We start with a nanobody whose CDR2 loop lay against a largely hydrophobic strand surface of its target, a TIGR03067 domain-containing protein from Gemmata. The structures and every shift in binding were computed, not measured. Numbering is sequential along each chain, without an antibody scheme.

The target: MVRFALLGSLVLALVSHAWAEDKKDMPKELVPFQGTWKVVKAEVKGEAVLEKDFAAGRFIFEGTKVTVIEDEKSKPDVGTFAVSNEKEPFTIDLVQPDDKALGIYKFDKDGKLTMCFATGKDATRPKEFDGKNAALLVLEKVKK

The starting nanobody: EVQLVESGGGLVQAGGSLRLSCVASGISISMSRMAWYRQPPGNERDWVATIGFLFSSYADSVKGRFTVSRDNAKNTLYLQMNSLEPEDTATYYCWDHKRNIWGQGTLVTVSS

Structure prediction before any mutation:
Amino acid sequence: MVRFALLGSLVLALVSHAWAEDKKDMPKELVPFQGTWKVVKAEVKGEAVLEKDFAAGRFIFEGTKVTVIEDEKSKPDVGTFAVSNEKEPFTIDLVQPDDKALGIYKFDKDGKLTMCFATGKDATRPKEFDGKNAALLVLEKVKK
Amino acid sequence: EVQLVESGGGLVQAGGSLRLSCVASGISISMSRMAWYRQPPGNERDWVATIGFLFSSYADSVKGRFTVSRDNAKNTLYLQMNSLEPEDTATYYCWDHKRNIWGQGTLVTVSS
């Protein structure tokens, strides 16, 4: 079945279709993001989110493409992403035709990804990793 | 049991503003995909706005005038409506996508 191919190493065949602009064309700062990440902790506007409410959450980065999965039944949000790692705090932008999410990111020593995104139409990019005025997400890469 | 309860509707003059609230109980809406719909008198229910994890989207007729947001501390979804027009007159409903649950609605009447 196709899911075997998707589970398998080179199965990134599905990914290779989406990664037509793959490694040779991809900005190097995007490389650490590549793959599937599950949400393991979330805080939104000062409130911790319960595991049952984020457990299905996934971010999938494929080349310059990002897919955000909220739950098993919802249509995923698909867009592009760009980052800047020239000075701290490092920035990440997720972009769709009618919207964008402006954030900051860091990778910790254990390889976890922390992202903090502005919430609301007029919100500005966060300046610190603080969920009191933003959406703070901690993610782990899904093992193959 | 999951419940959604809208409030904040009322009579407002054209050009005015109104903020609708949708208080959720039985679920956390922090990362839920939620939406606002409206049903004008004598018409079918129309989509207004959706809020997901990080992105919001809007019907063309309300872009630039309406803003969907949430306050997790109050477990409440909001619809800020500015520059209201008579055509915005409707009963407004909030909706939880995952559970397919609707609120009972709140009436907004925009007079010219």

In CDR2, the binder's L54 packed against target F59, A101 and F117, while its F55 lay between target D77, L94, Q96, D99 and K100. In CDR1, M31 covered target V49, F54 and L137, and R33 formed salt bridges to target E70 and D77. In CDR3, H97 rested on the target loop at K73 and S74. All changes were to the binder, and this design was the first baseline.

In trial 1, introducing F53I+F55P+K98N greatly weakened predicted binding. No reliable pose emerged. The binder lost the ring against target E70 and the ring beside target L94, and proline may also have distorted CDR2.

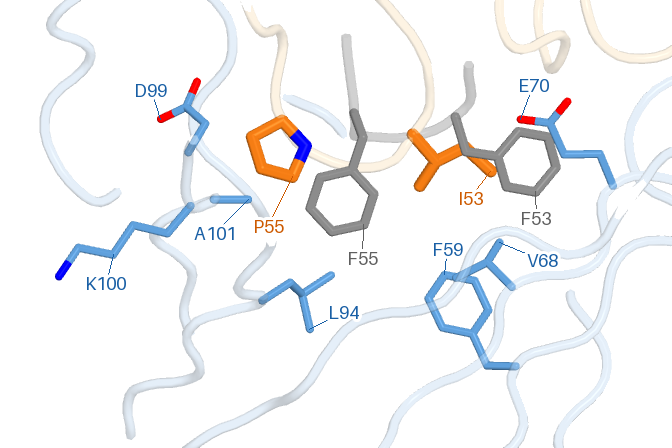
F55P and F53I near target F59, E70 and L94, with old side chains gray, new ones orange and target residues blue. Throughout, dashed lines are the polar contacts of just the one model drawn; the text follows the consensus of the predictions, so the two can differ.

Trial 2, S30T+L54E+F55V, was computed to be strongly unfavorable, with no convincing placement. Binder S30 had only grazed the target, so suspicion falls on CDR2: glutamate brought charge to a hydrophobic patch, and valine had less reach than phenylalanine.

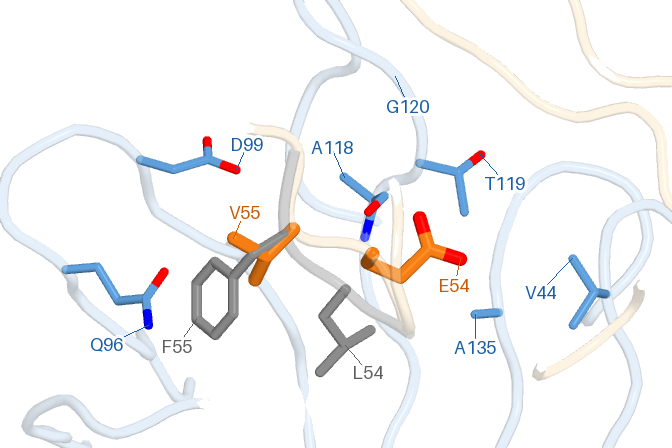
L54E and F55V overlaid on the earlier pose, with target V44, Q96 and D99.

In trial 3, the R33Y+F53M+L54Q variant lost much of the baseline's predicted strength. Its position was uncertain. Tyrosine could not reproduce the salt bridges to target E70 and D77, and glutamine probably suited target F59 and F117 less than leucine had.

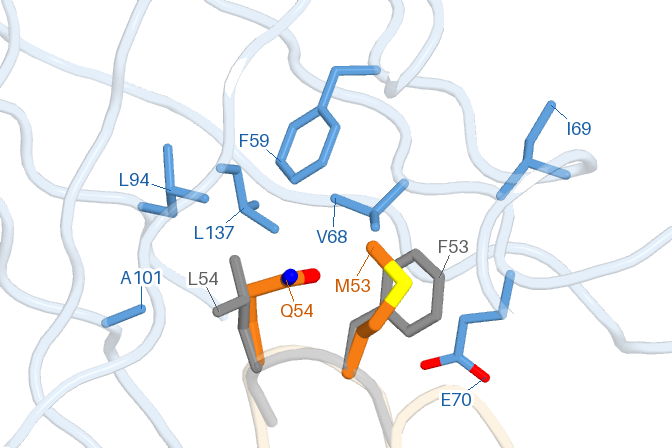
L54Q and F53M overlaid on the earlier pose, with target F59, V68 and E70.

With G52H+L54P in trial 4, modelled binding weakened, and no dependable pose was found. Histidine added bulk where glycine had just brushed target E70, while proline shortened a packing side chain and constrained the backbone. Either could have disturbed CDR2.

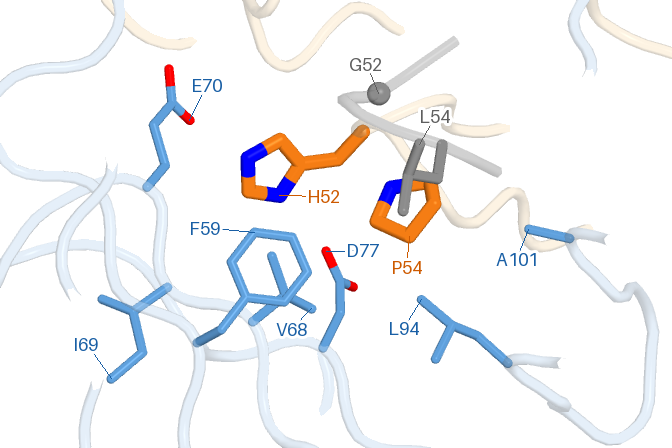
L54P and G52H beside target F59, E70 and D77.

Trial 5, S28R+F55T+H97T, had an unfavorable predicted effect and left the pose unresolved. Arginine might have complemented nearby target D53, but the two threonines replaced rings that had packed around target L94 and S74, plausibly a greater cost.

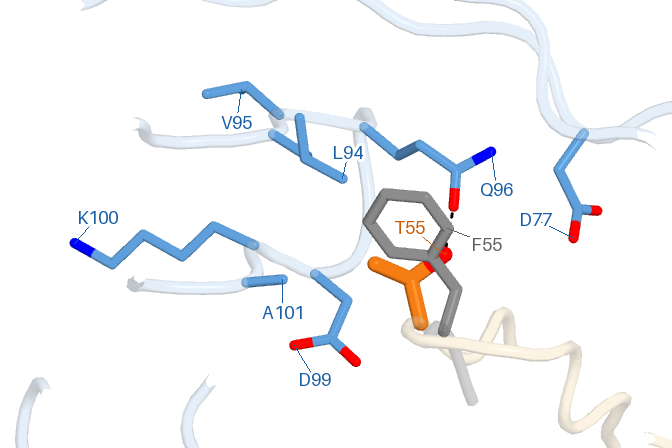
F55T among target L94, Q96 and D99.

In trial 6, G52D+F53K+S56A fell far below the baseline in computed strength, without a trustworthy pose. Aspartate near target E70 may have been repelled, and lysine replaced a packing ring. Binder S56 had bonded to target D99 through its backbone, which alanine could in principle still do.

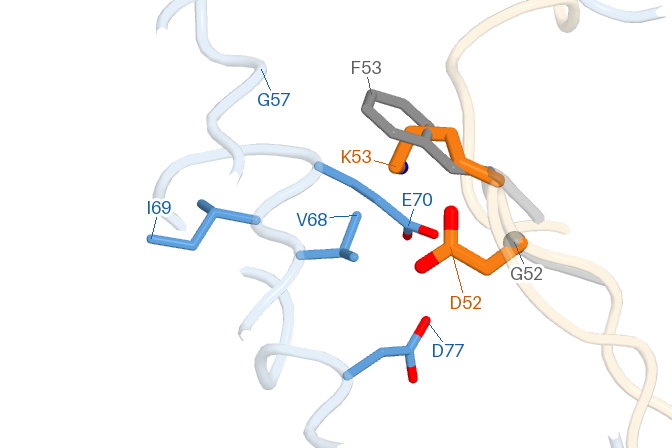
F53K and G52D overlaid on the earlier pose, with target V68, E70 and D77.

When F55W+S56T+R99Y was introduced in trial 7, predicted binding improved, and this became the baseline. Tryptophan kept the old ring's contacts, reached target V66, V68, V78, G79 and V95, and hydrogen-bonded to the backbone of target L94. That suggests room for a larger ring with a hydrogen-bond donor.

Binder T56 added a hydrogen bond to target D99, whereas Y99 hardly met the target. Binder K98 gained a salt bridge to target D53, and H97 traded its hydrogen bond to target S74 for one to D71. Tryptophan is the likeliest contributor, though it was not tested alone.

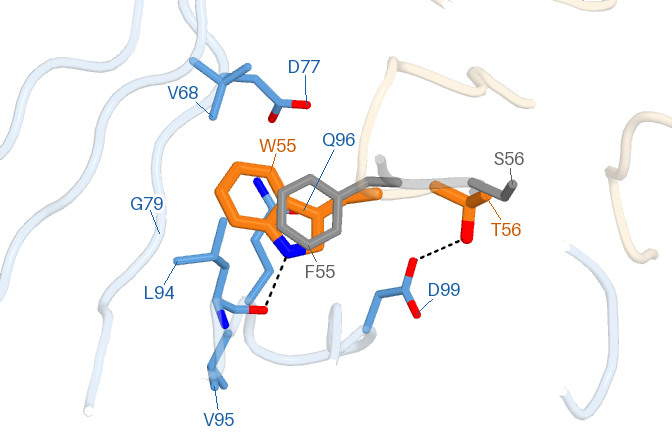
F55W and S56T with target V68, L94 and D99.

Trial 8, S28K+L54N+Y99A, was predicted to be highly unfavorable, and no clear pose formed. Binder S28 and Y99 had been peripheral, so the likelier problem was polar asparagine facing target F59, V68, L94, A101 and F117.

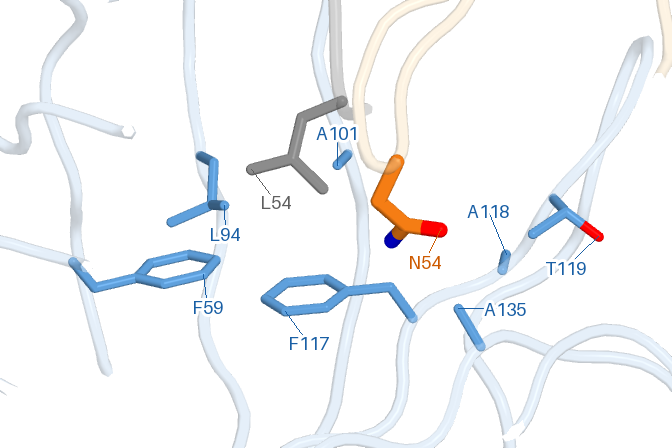
L54N near target F59, L94 and F117.

In trial 9, the R33V+L54G variant lost modelled strength. It adopted a different pose. Valine gave up the salt bridge to target E70 and only skimmed target V44, while glycine left target L94 and F117 and made glancing contacts around F59 and V68. Both old side chains may have helped set the orientation.

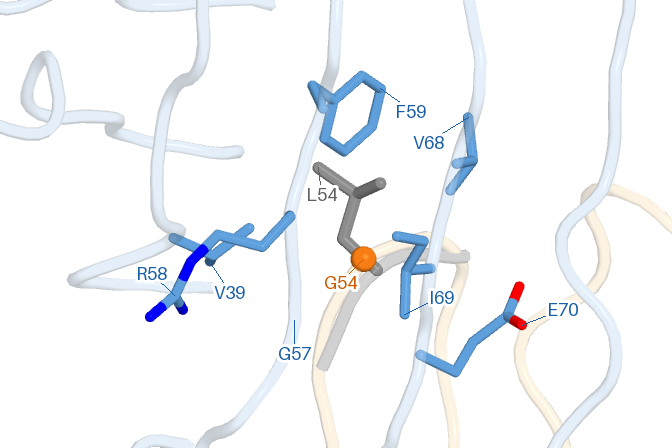
L54G with the old binder overlaid on the new pose, near target F59, V68 and E70.

Introducing F53Y+W55N+H97I in trial 10 sharply weakened predicted binding. No placement was credible. Asparagine probably could not replace tryptophan's broad packing, isoleucine lacked histidine's hydrogen-bonding groups for target D71 and K73, and tyrosine added a hydroxyl near target F59 and L137.

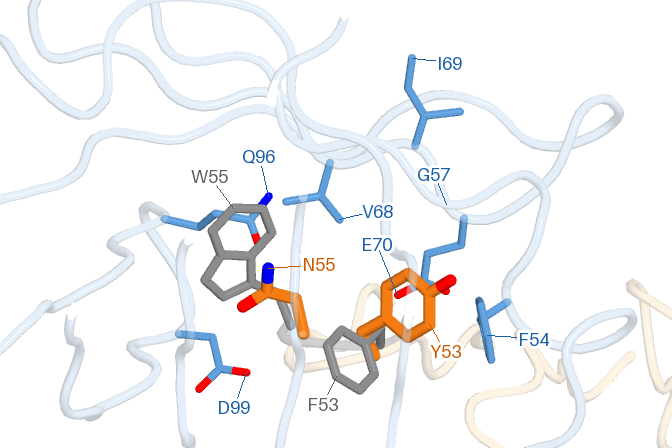
W55N and F53Y with target V68, E70 and Q96.

For trial 11, S30T+L54K+W55R, the computed effect was very unfavorable, with no settled pose. Two of CDR2's main packing residues became charged, and acidic target D77 and D99 apparently could not compensate.

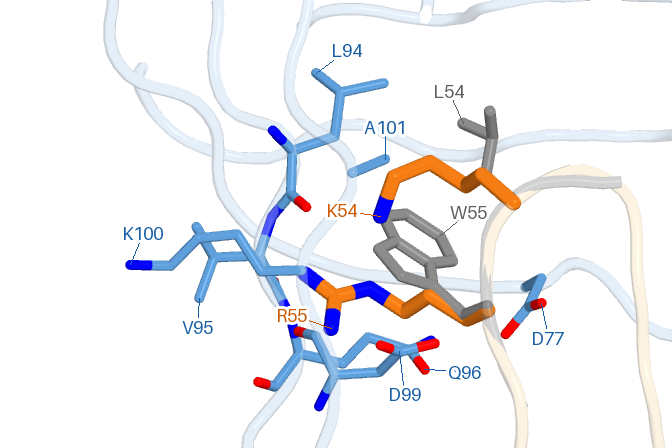
W55R and L54K overlaid on the earlier pose, with target D77, L94 and D99.

In trial 12, the H97D+N100D variant gained greatly in predicted strength and became the baseline. Binder D97 kept the packing on target S74 and hydrogen-bonded to the backbone of K75, replacing histidine's bonds to D71 and K73. Binder K98 moved its salt bridge from target D53 to D71, and R33 packed on target K75 despite their like charges.

A short acidic side chain may suit this lysine-bearing loop. Binder D100 made no lasting contact, but an indirect contribution remains possible.

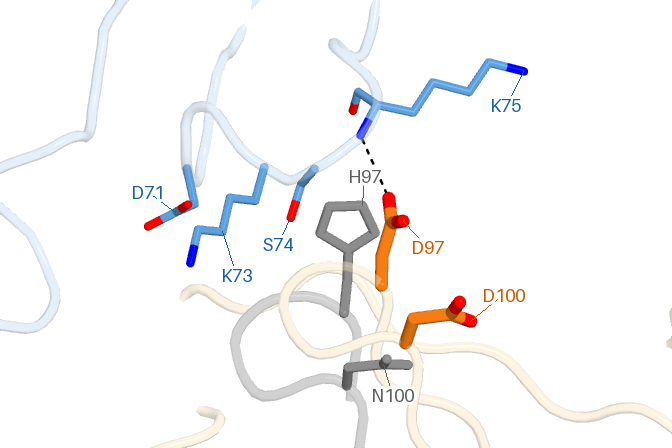
H97D and N100D with target D71, S74 and K75.

With S28T+R33W+T56S in trial 13, modelled binding became much weaker and the pose uncertain. Removing arginine ended the like-charge pairing with target K75, but tryptophan may have fitted poorly among charged neighbors. Serine also lacked threonine's methyl group near target D99.

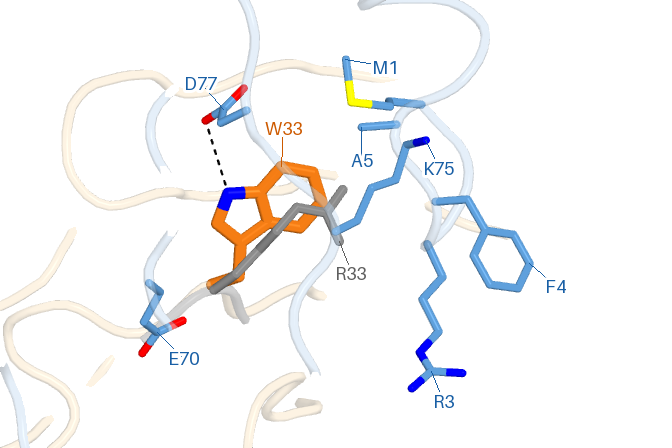
R33W near target E70, K75 and D77.

Trial 14, S30R+D97P+K98N, was strongly unfavorable in the prediction. Arginine gained a salt bridge to target E47, but proline lost the bond to the target K75 backbone, and asparagine lost the salt bridge to target D71. The CDR3 contacts seem to have mattered more than the new one.

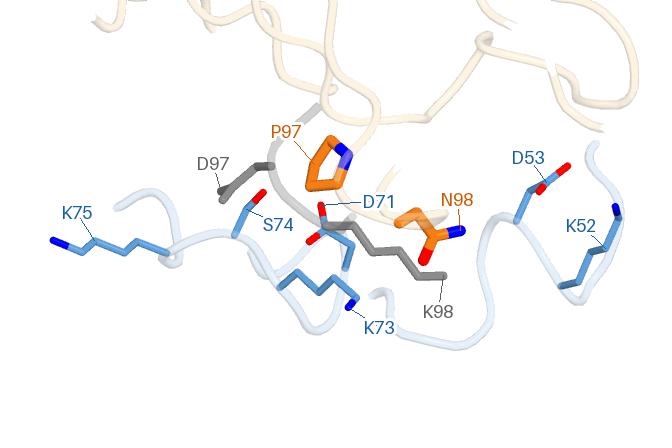
K98N and D97P beside target D71, S74 and K75.

In trial 15, S28N+G52E+D97P lost a great deal of computed strength. Asparagine, like serine, only grazed target D53. Glutamate pressed against like-charged target D77, and proline held no steady contact. Binder F53 also slipped off target F59, and W55 off target V78, so repulsion and lost contacts may both have contributed.

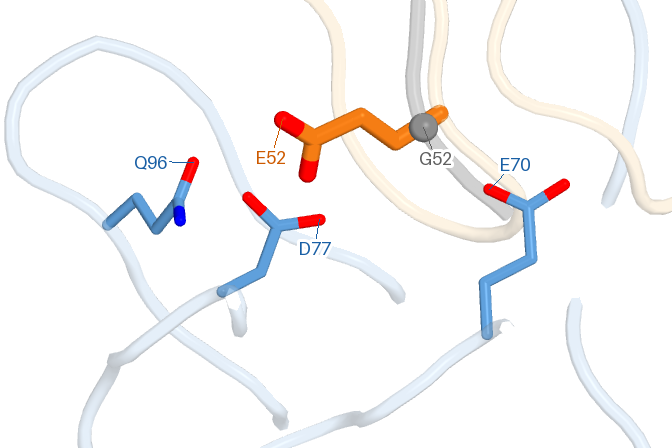
G52E with target E70, D77 and Q96.

When S32A+F53L+L54I was introduced in trial 16, predicted binding improved, giving a new baseline. Leucine stayed on target F59 and reached V68, giving up E70 and L137. Isoleucine kept target F59 and F117 and exchanged A101 for V68 and L94. Alanine brushed target E70, to which binder R33 gained a backbone hydrogen bond, while W55 lost target K100.

These aliphatic side chains may have fitted better together. Isoleucine and methionine at binder position 53 had appeared in losing combinations, so hydrophobicity alone was no guarantee.

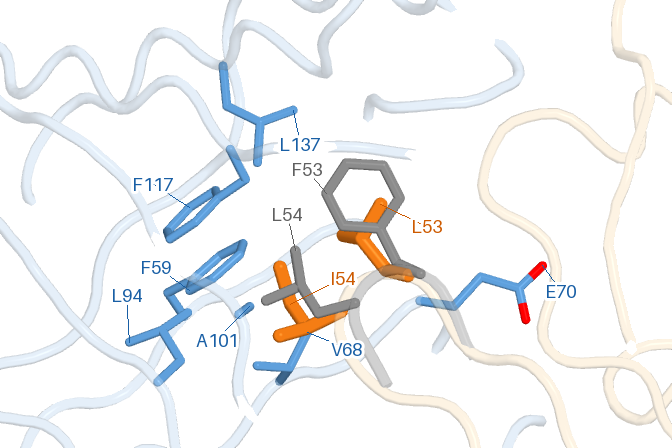
L54I and F53L against target F59, V68 and F117.

Trial 17, I54Y+T56I+D97N, was predicted to be heavily unfavorable. Tyrosine added target A101 and L137, isoleucine kept the backbone bond to target D99, and asparagine retained the target K75 backbone bond while gaining one to E70. The contacts do not explain the loss, though burying a hydroxyl or removing aspartate's charge could have been costly.

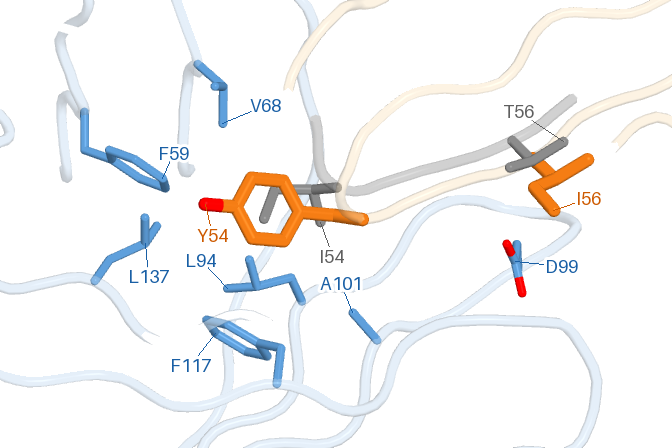
I54Y and T56I with target F59, D99 and F117.

The best design came from trial 16 and carried S32A+F53L+L54I+F55W+S56T+H97D+R99Y+N100D. Its modelled interface was confident, and its predicted binding far exceeded that of the start.

The final nanobody: EVQLVESGGGLVQAGGSLRLSCVASGISISMARMAWYRQPPGNERDWVATIGLIWTSYADSVKGRFTVSRDNAKNTLYLQMNSLEPEDTATYYCWDDKYDIWGQGTLVTVSS

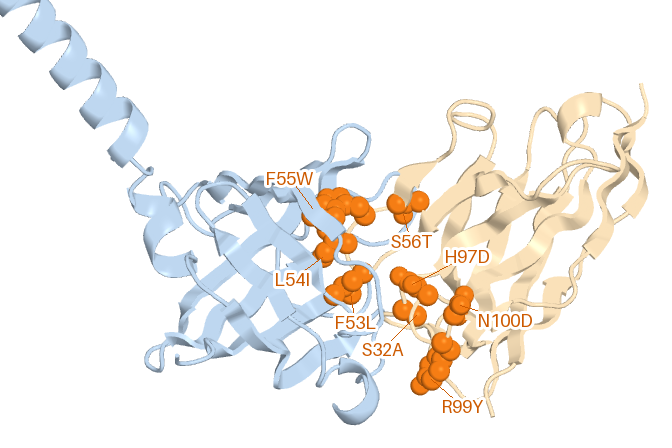
The final complex, with the target pale blue, the binder pale orange and changed side chains as orange spheres.

So what does this target want? Bearing in mind that changes always came in groups, the predictions favor a hydrophobic CDR2: leucine at binder position 53 and isoleucine or leucine at 54, against target F59, V68 and F117, and tryptophan at 55, packing broadly and bonding to the target L94 backbone. Around that core, they favor binder M31 on target V49 and F54, R33 beside target E70, T56 at target D99, and K63 paired with target D98. In CDR3, they favor binder D97 at target S74 and K75, with K98 bridging to target D71.

They disfavor polar, charged or backbone-altering residues at binder position 54, smaller or charged residues at 55, and proline at 97. Replacing binder G52 with something bulky or acidic, or giving up R33, also appeared only in designs predicted to bind less well.